Interviewer: The target is a DUF1488 domain-containing protein from Pseudomonadota: MVRRTHTPCAGGHDIPLSFPNGSRSYDPTRRRVRFWGYDSALEITFFVEVDALMPVDPQSEADPESAHAEAIALQAFDEGVARIREVAAAVHARRPAYSHHLTLSDF

The starting nanobody, numbered sequentially along its chain, is: QVQLVESGGGLVQAGGSLRLSCAASGSISKNNTMGWYRQAPGKQRELVAAITVVEALIYADSVKGRFTISRDNAKNTVYLQMNSLKPGDTAVYYCNLFDAENGRPKQYWGQGTQVTVSS

In silico complex, binder last:
Amino acid sequence: MVRRTHTPCAGGHDIPLSFPNGSRSYDPTRRRVRFWGYDSALEITFFVEVDALMPVDPQSEADPESAHAEAIALQAFDEGVARIREVAAAVHARRPAYSHHLTLSDF
Amino acid sequence: QVQLVESGGGLVQAGGSLRLSCAASGSISKNNTMGWYRQAPGKQRELVAAITVVEALIYADSVKGRFTISRDNAKNTVYLQMNSLKPGDTAVYYCNLFDAENGRPKQYWGQGTQVTVSS
Repeated sequence: MVRRTHTPCAGGHDIPLSFPNGSRSYDPTRRRVRFWGYDSALEITFFVEVDALMPVDPQSEADPESAHAEAIALQAFDEGVARIREVAAAVHARRPAYSHHLTLSDF
Repeated sequence: QVQLVESGGGLVQAGGSLRLSCAASGSISKNNTMGWYRQAPGKQRELVAAITVVEALIYADSVKGRFTISRDNAKNTVYLQMNSLKPGDTAVYYCNLFDAENGRPKQYWGQGTQVTVSS
């Protein structure tokens, strides 16, 4: 059943978020990684900022659009995915929405 | 304010080991990124290893397999176990803390500890 409400948790089930696949994508322009969770059948979009994934290198002008920058960001995401999903679920439970931007301070 | 105190540096022969420690004190968020950078004379400072807020471990390619970062969150202390040291590891090692709980991201740096690896 497709839900049209503004609040994703308005469905007929109190099921914790699920993350049935490991899909994620790197956005160098916005400096974040996108991934998805599901509140029952409702897809919830999550973004996690790169500052939460990787240390800042103040003396490097690394190109954020390089394949190297993408590889490091996605590796950090994958290594931290359990913690990232835990925070994503907590943020969504506290303030249900169709999308969330997880910042450094959320962790 | 946050203060970082490094210890464990020194002179060691190639092939030897050292363990660096960095204790953070002051107004520190519960969750933060801590890590180690190094700078050799005439070179840019480079990341060596870090533990991020998402619990990912990041290592420079040049140290993978030889260095191990770990941390004791109760003590706000990070450790760098450096094994199989090479003359090229000679540098000043700096502890870094990246804190998010103060409403804005901010970096803190230690004063550095010298590591010298003799051949």

Designer: All structures and binding effects here are computed, and none are measured.

Interviewer: The binder's F98, in CDR3, rests against target V56 and L104. What happens to predicted binding with F98Y?

Designer: It probably stays level, so the starting design remains the incumbent. Tyrosine touches the same residues, and its hydroxyl seems to add little.

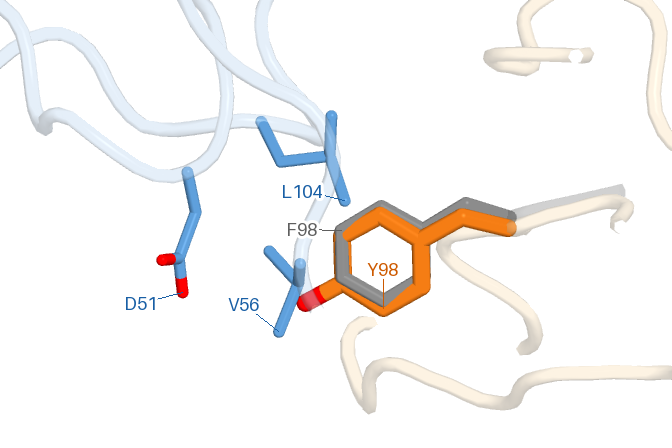
F98Y beside target D51, V56 and L104, with the old side chain gray, the new one orange and target residues blue. Here and below, any dashes link polar atoms that lie close in one sampled model; only those that persist from model to model count as bonds in the text.

Interviewer: In CDR1, N31 touches target F107 and hydrogen-bonds to its backbone. In CDR2, A56 sits against target A76 and E79. Is N31V/A56R predicted to bind worse than the incumbent?

Designer: Yes, far worse, with no reliable placement on the target. Valine lacks a hydrogen-bonding side chain and arginine may crowd the helix, but either could be responsible.

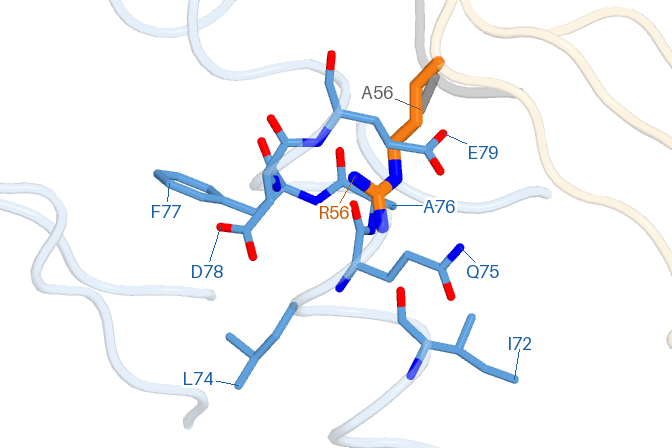
A56R laid onto the earlier design's pose, near target A76 and E79.

Interviewer: In CDR2, V53 contacts target A52, L104 and F107, while L57's backbone bonds to target E79. What is the expected outcome of V53T/L57K?

Designer: Probably greatly diminished binding, and the pose is uncertain. Threonine's hydroxyl may suit that hydrophobic patch poorly, though the lysine could also contribute.

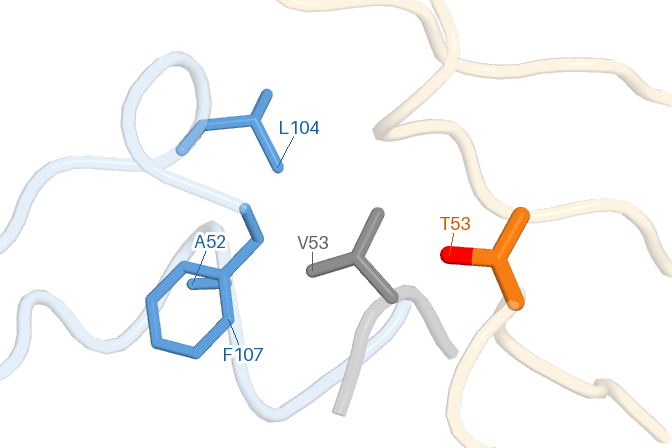
V53T laid onto the earlier design's pose, with target A52, L104 and F107.

Interviewer: CDR2's A50 lies against target P55. How does A50N/F98L, which also replaces the ring on target V56 and L104, affect predicted binding strength?

Designer: It decreases. N50 finds no lasting contact, L98 only grazes target L104, and the binder's N31 loses its bond to target F107. Lost packing is a plausible cause, but I can't separate the substitutions.

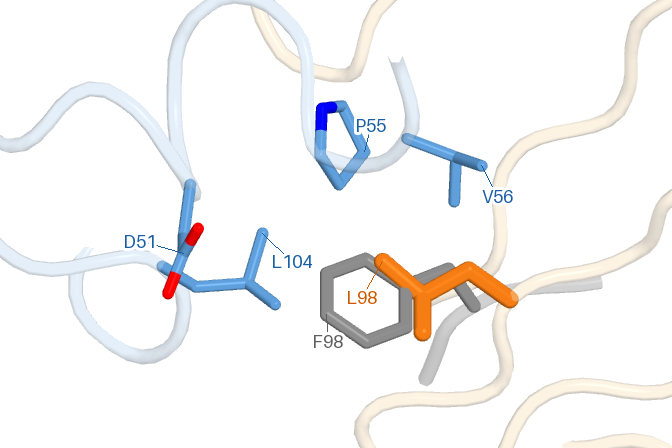
F98L with target D51, P55, V56 and L104.

Interviewer: CDR2's V54 nestles among target L53, G80, I84 and F107, and N31 bonds to that last residue. Would N31G/V54N be expected to lose grip?

Designer: Yes, its predicted grip loosens greatly, leaving no dependable pose. An amide may be too polar for that pocket, and glycine may make CDR1 too flexible.

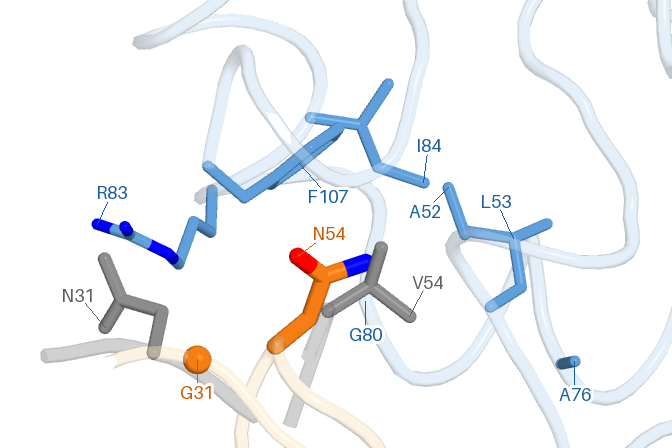
V54N/N31G with target L53, G80, I84 and F107.

Interviewer: Take V53 on its hydrophobic patch again, and L57 with its backbone bond to target E79. Would V53T/L57I hurt the modelled grip?

Designer: Yes, severely, and the pose is again unresolved. A large loss even with a conservative partner substitution points toward V53T, although it is never tested alone.

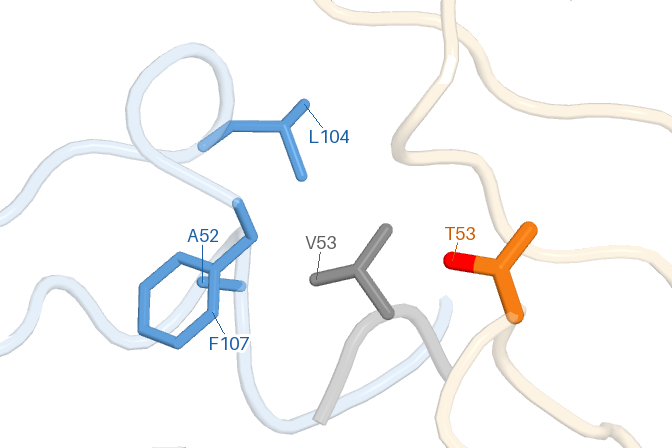
V53T laid onto the earlier design's pose, beside target A52, L104 and F107.

Interviewer: CDR2's T52 touches target L53 and M54 and bonds to the L53 backbone, while N31 holds target F107. What happens with N31S/T52V?

Designer: Binding probably improves, and this becomes the incumbent. S31 bonds to the backbone of target S105 instead. V52 gives up the hydrogen bond but covers target L53, M54 and P55, and the binder's E55 gains a salt bridge to target R83. Valine may suit this nonpolar stretch, though the credit belongs to the pair.

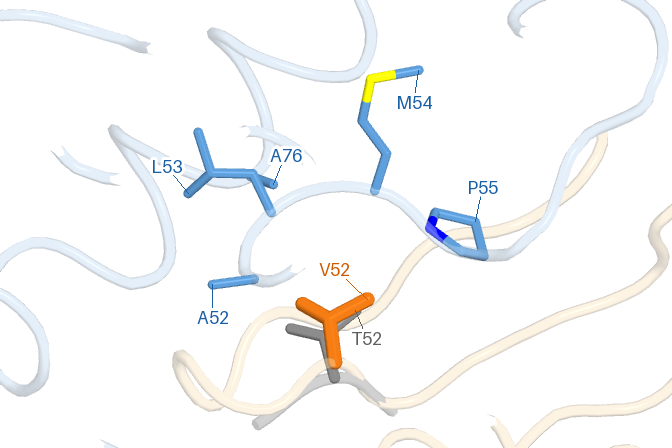
T52V with target L53, M54 and P55.

Interviewer: T33, in CDR1, only brushes target P55. Is T33H a worse binder in the predictions?

Designer: No, it is predicted to bind better and is carried forward. H33 bonds to the backbone of target D51 and lies against A52, M54 and P55. The larger ring likely fills space threonine leaves empty while supplying a polar partner for the backbone.

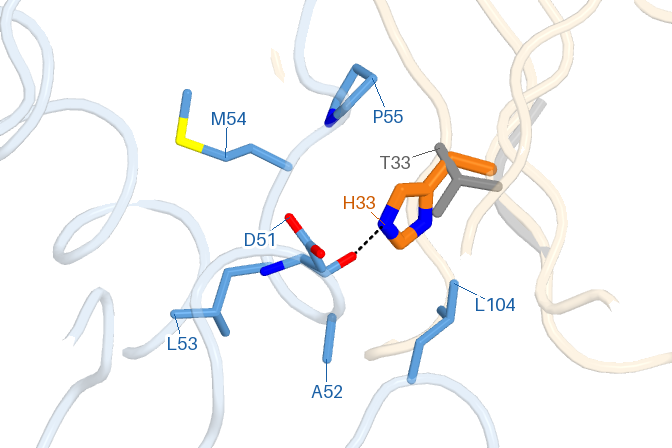
T33H with target D51, A52, M54 and P55.

Interviewer: CDR2's I58 now touches target M54 and I72, and CDR3's P105 touches target D51. What do you expect from I58R/P105N?

Designer: Probably diminished binding. R58 forms a salt bridge with target E79, and N105 bonds to target E49 and D51. However, I58's hydrophobic contacts go, and the binder's H33 loses packing on target M54 and P55. The new polar links may not repay that loss and the cost of shedding water.

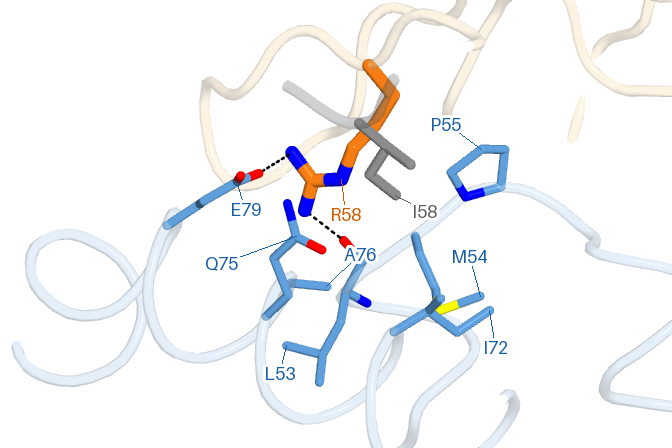
I58R with target M54, I72 and E79.

Interviewer: A50 sits on target P55, and L57's backbone now bonds to target Q75 and E79. What is the predicted impact of A50R/L57R?

Designer: Binding strength decreases sharply. R50 still touches target P55, but R57 keeps only the E79 bond. The binder's L47 and I58 lose contact with target P55 and M54, respectively. Arginine's bulk may disturb the fit around that loop, though neither substitution is isolated.

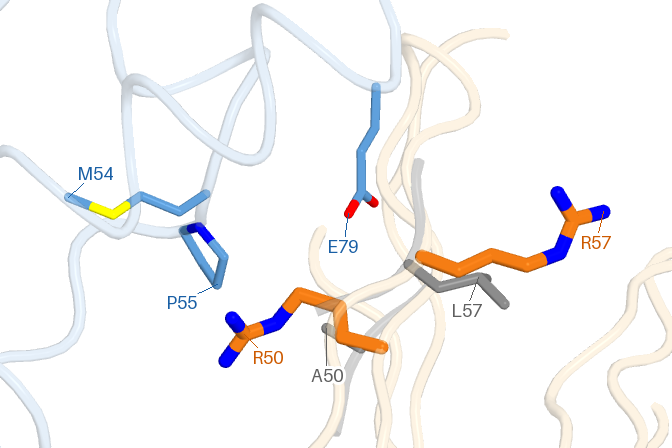
L57R/A50R with target M54, P55 and E79.

Interviewer: A100, in CDR3, contacts target L104 and S105. Would A100P lose grip?

Designer: Yes, its grip is predicted to loosen. Proline keeps only target L104, and the binder's S31 lets go of both residues. The constrained backbone may shift how CDR3 and CDR1 meet the target's C-terminal end.

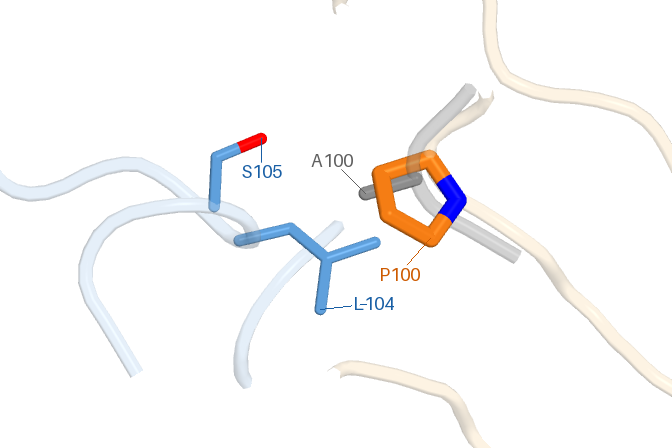
A100P with target L104 and S105.

Interviewer: Would A100H, replacing the same alanine against target L104 and S105, hurt the grip?

Designer: No, predicted binding holds steady, and the incumbent stays. Histidine keeps both contacts, although the binder's S31 loses its bond to target S105. There seems to be room here, which suggests proline's problem is its backbone rather than its size.

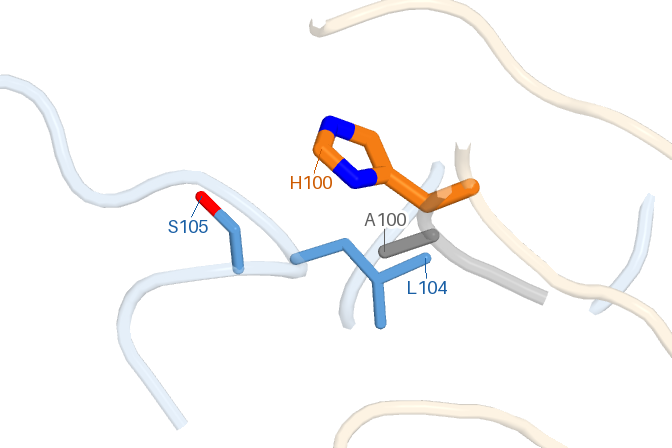
A100H with target L104 and S105.

Interviewer: What happens with V54L, in the pocket formed by target L53, G80, I84 and F107?

Designer: Binding probably deteriorates. Leucine reaches target R83 but loses L53, and the binder's S31 comes away from target S105. The longer side chain probably sits less deeply, so being hydrophobic is not enough.

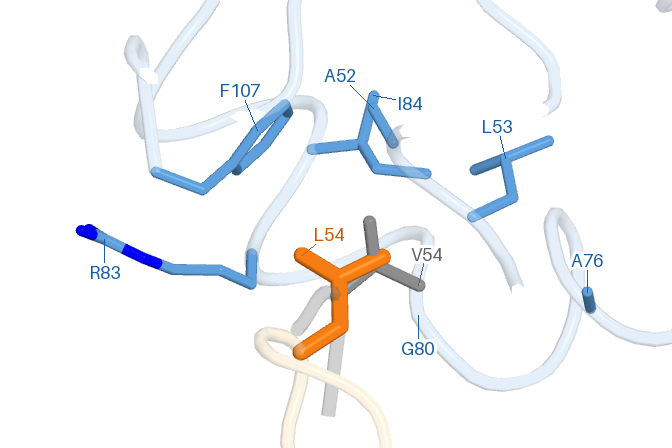
V54L with target L53, G80, R83, I84 and F107.

Interviewer: CDR3's N96 hardly reaches target P55, while F98 now spans target D51, P55, V56 and L104. Is N96F/F98Y predicted to be worse?

Designer: No, about the same, so the incumbent stands. F96 rests on target P55, and Y98 keeps the ring's contacts while adding a hydrogen bond to target D51. These extra contacts don't explain the level result.

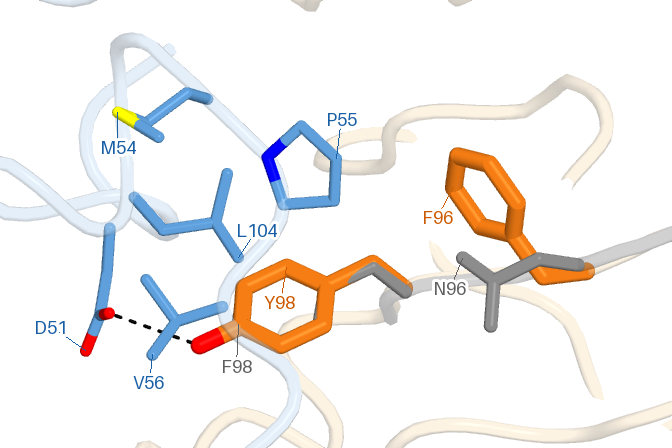
F98Y/N96F with target D51, P55, V56 and L104.

Interviewer: With I58 against target M54 and I72, and N96 just skimming target P55, what is the expected outcome of I58L/N96S?

Designer: Probably improved binding, making it the incumbent. L58 keeps target M54 and trades I72 for Q75 and A76, while S96 makes no stable contact. In the binder's framework, Y37 gains packing on target V56 and P58, and L47 moves from target P55 to D57. Leucine may fit the helix better, or the smaller serine may let the framework settle.

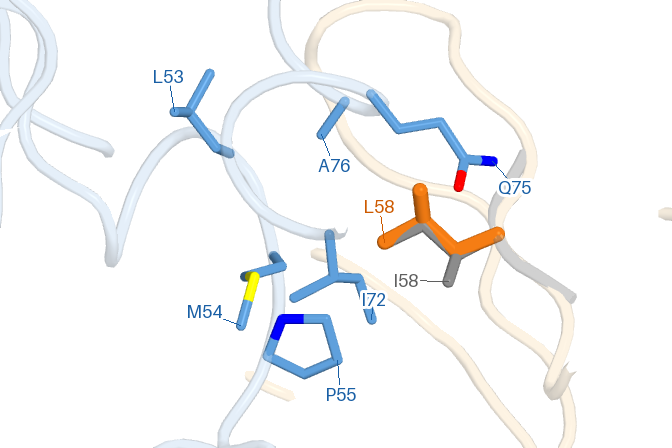
I58L with target M54, I72, Q75 and A76.

Interviewer: V54T/F98A changes both the valine in the target's L53 pocket and the ring over target D51, P55, V56 and L104. What is its predicted impact?

Designer: Binding strength is essentially unaffected, and the incumbent stays. T54 touches target G80, R83 and F107 but loses L53 and I84, and A98 scarcely reaches target L104. The binder's R104 gains a salt bridge to target D51, and its H33 picks up target L104, which may compensate. Threonine also keeps valine's compact, branched shape.

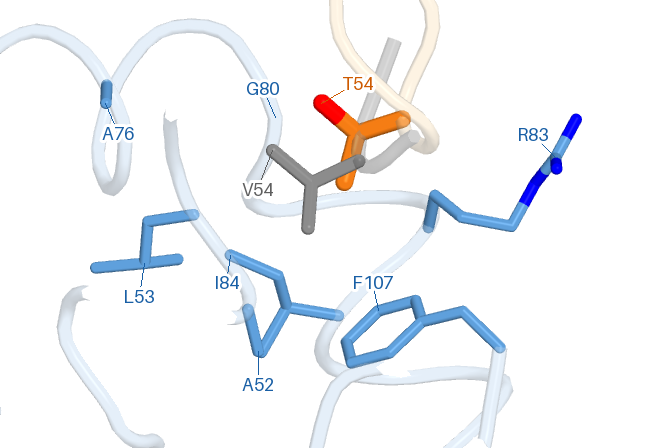
V54T with target L53, G80, R83, I84 and F107.

Interviewer: Beside F98 and its broad contact with the target, the binder's D99 only grazes target L104. Would F98H/D99F lose grip?

Designer: Yes, its modelled grip loosens, so it is not kept. H98 retains only target P55, and F99 still makes little contact. The binder's S31 and V53 lose target L104, and its Q107 loses a bond to the backbone of target V56. Since alanine at 98 is tolerated in another pairing, these wider losses may matter more than the phenylalanine itself.

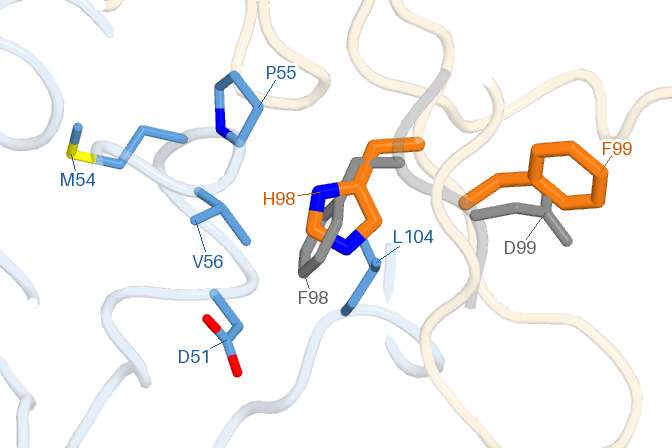
F98H/D99F with target D51, P55, V56 and L104.

Interviewer: Which design is best overall?

Designer: The one carrying N31S/T33H/T52V/I58L/N96S, predicted to bind far better than the start, with a confidently modelled interface: QVQLVESGGGLVQAGGSLRLSCAASGSISKSNHMGWYRQAPGKQRELVAAIVVVEALLYADSVKGRFTISRDNAKNTVYLQMNSLKPGDTAVYYCSLFDAENGRPKQYWGQGTQVTVSS

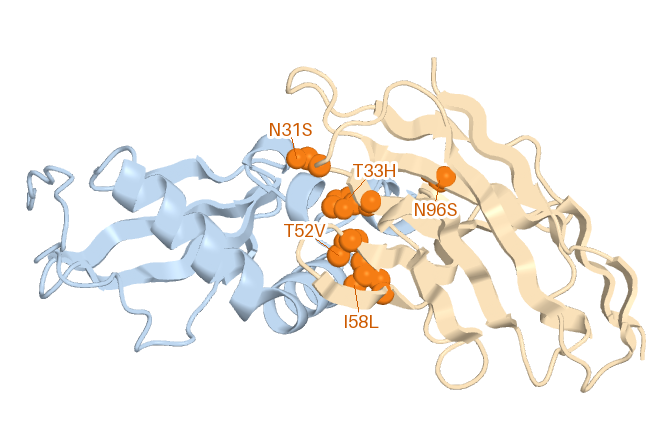
The final complex, with the target pale blue, the binder pale orange and side chains that differ from the start as orange spheres.

Interviewer: What does this target want from a binder?

Designer: The predictions favor close, mostly nonpolar packing, supported by hydrogen bonds to the target's backbone. In CDR2, they favor V53 against target L104 and F107, a compact branched residue at 54 in the pocket by target G80, and leucine at 58 against target M54, Q75 and A76. They keep alanine at binder positions 50 and 56, and L57 with its backbone bond to target E79.

The clearest single gain is H33, which bonds to the backbone of target D51 and covers M54 and P55. The binder's S31 and V52 are favored as a pair, as are its L58 and S96. Its Y37 and Q107 hold the backbone of target V56. Binder position 98 packs broadly as phenylalanine or tyrosine, though a ring is not always required.

The predictions argue against leucine at binder position 54 and proline at 100. Less certainly, because they come only in pairs, they disfavor threonine at 53, asparagine at 50 or 54, and long, positively charged side chains at 50 or 56 through 58, even where a salt bridge forms.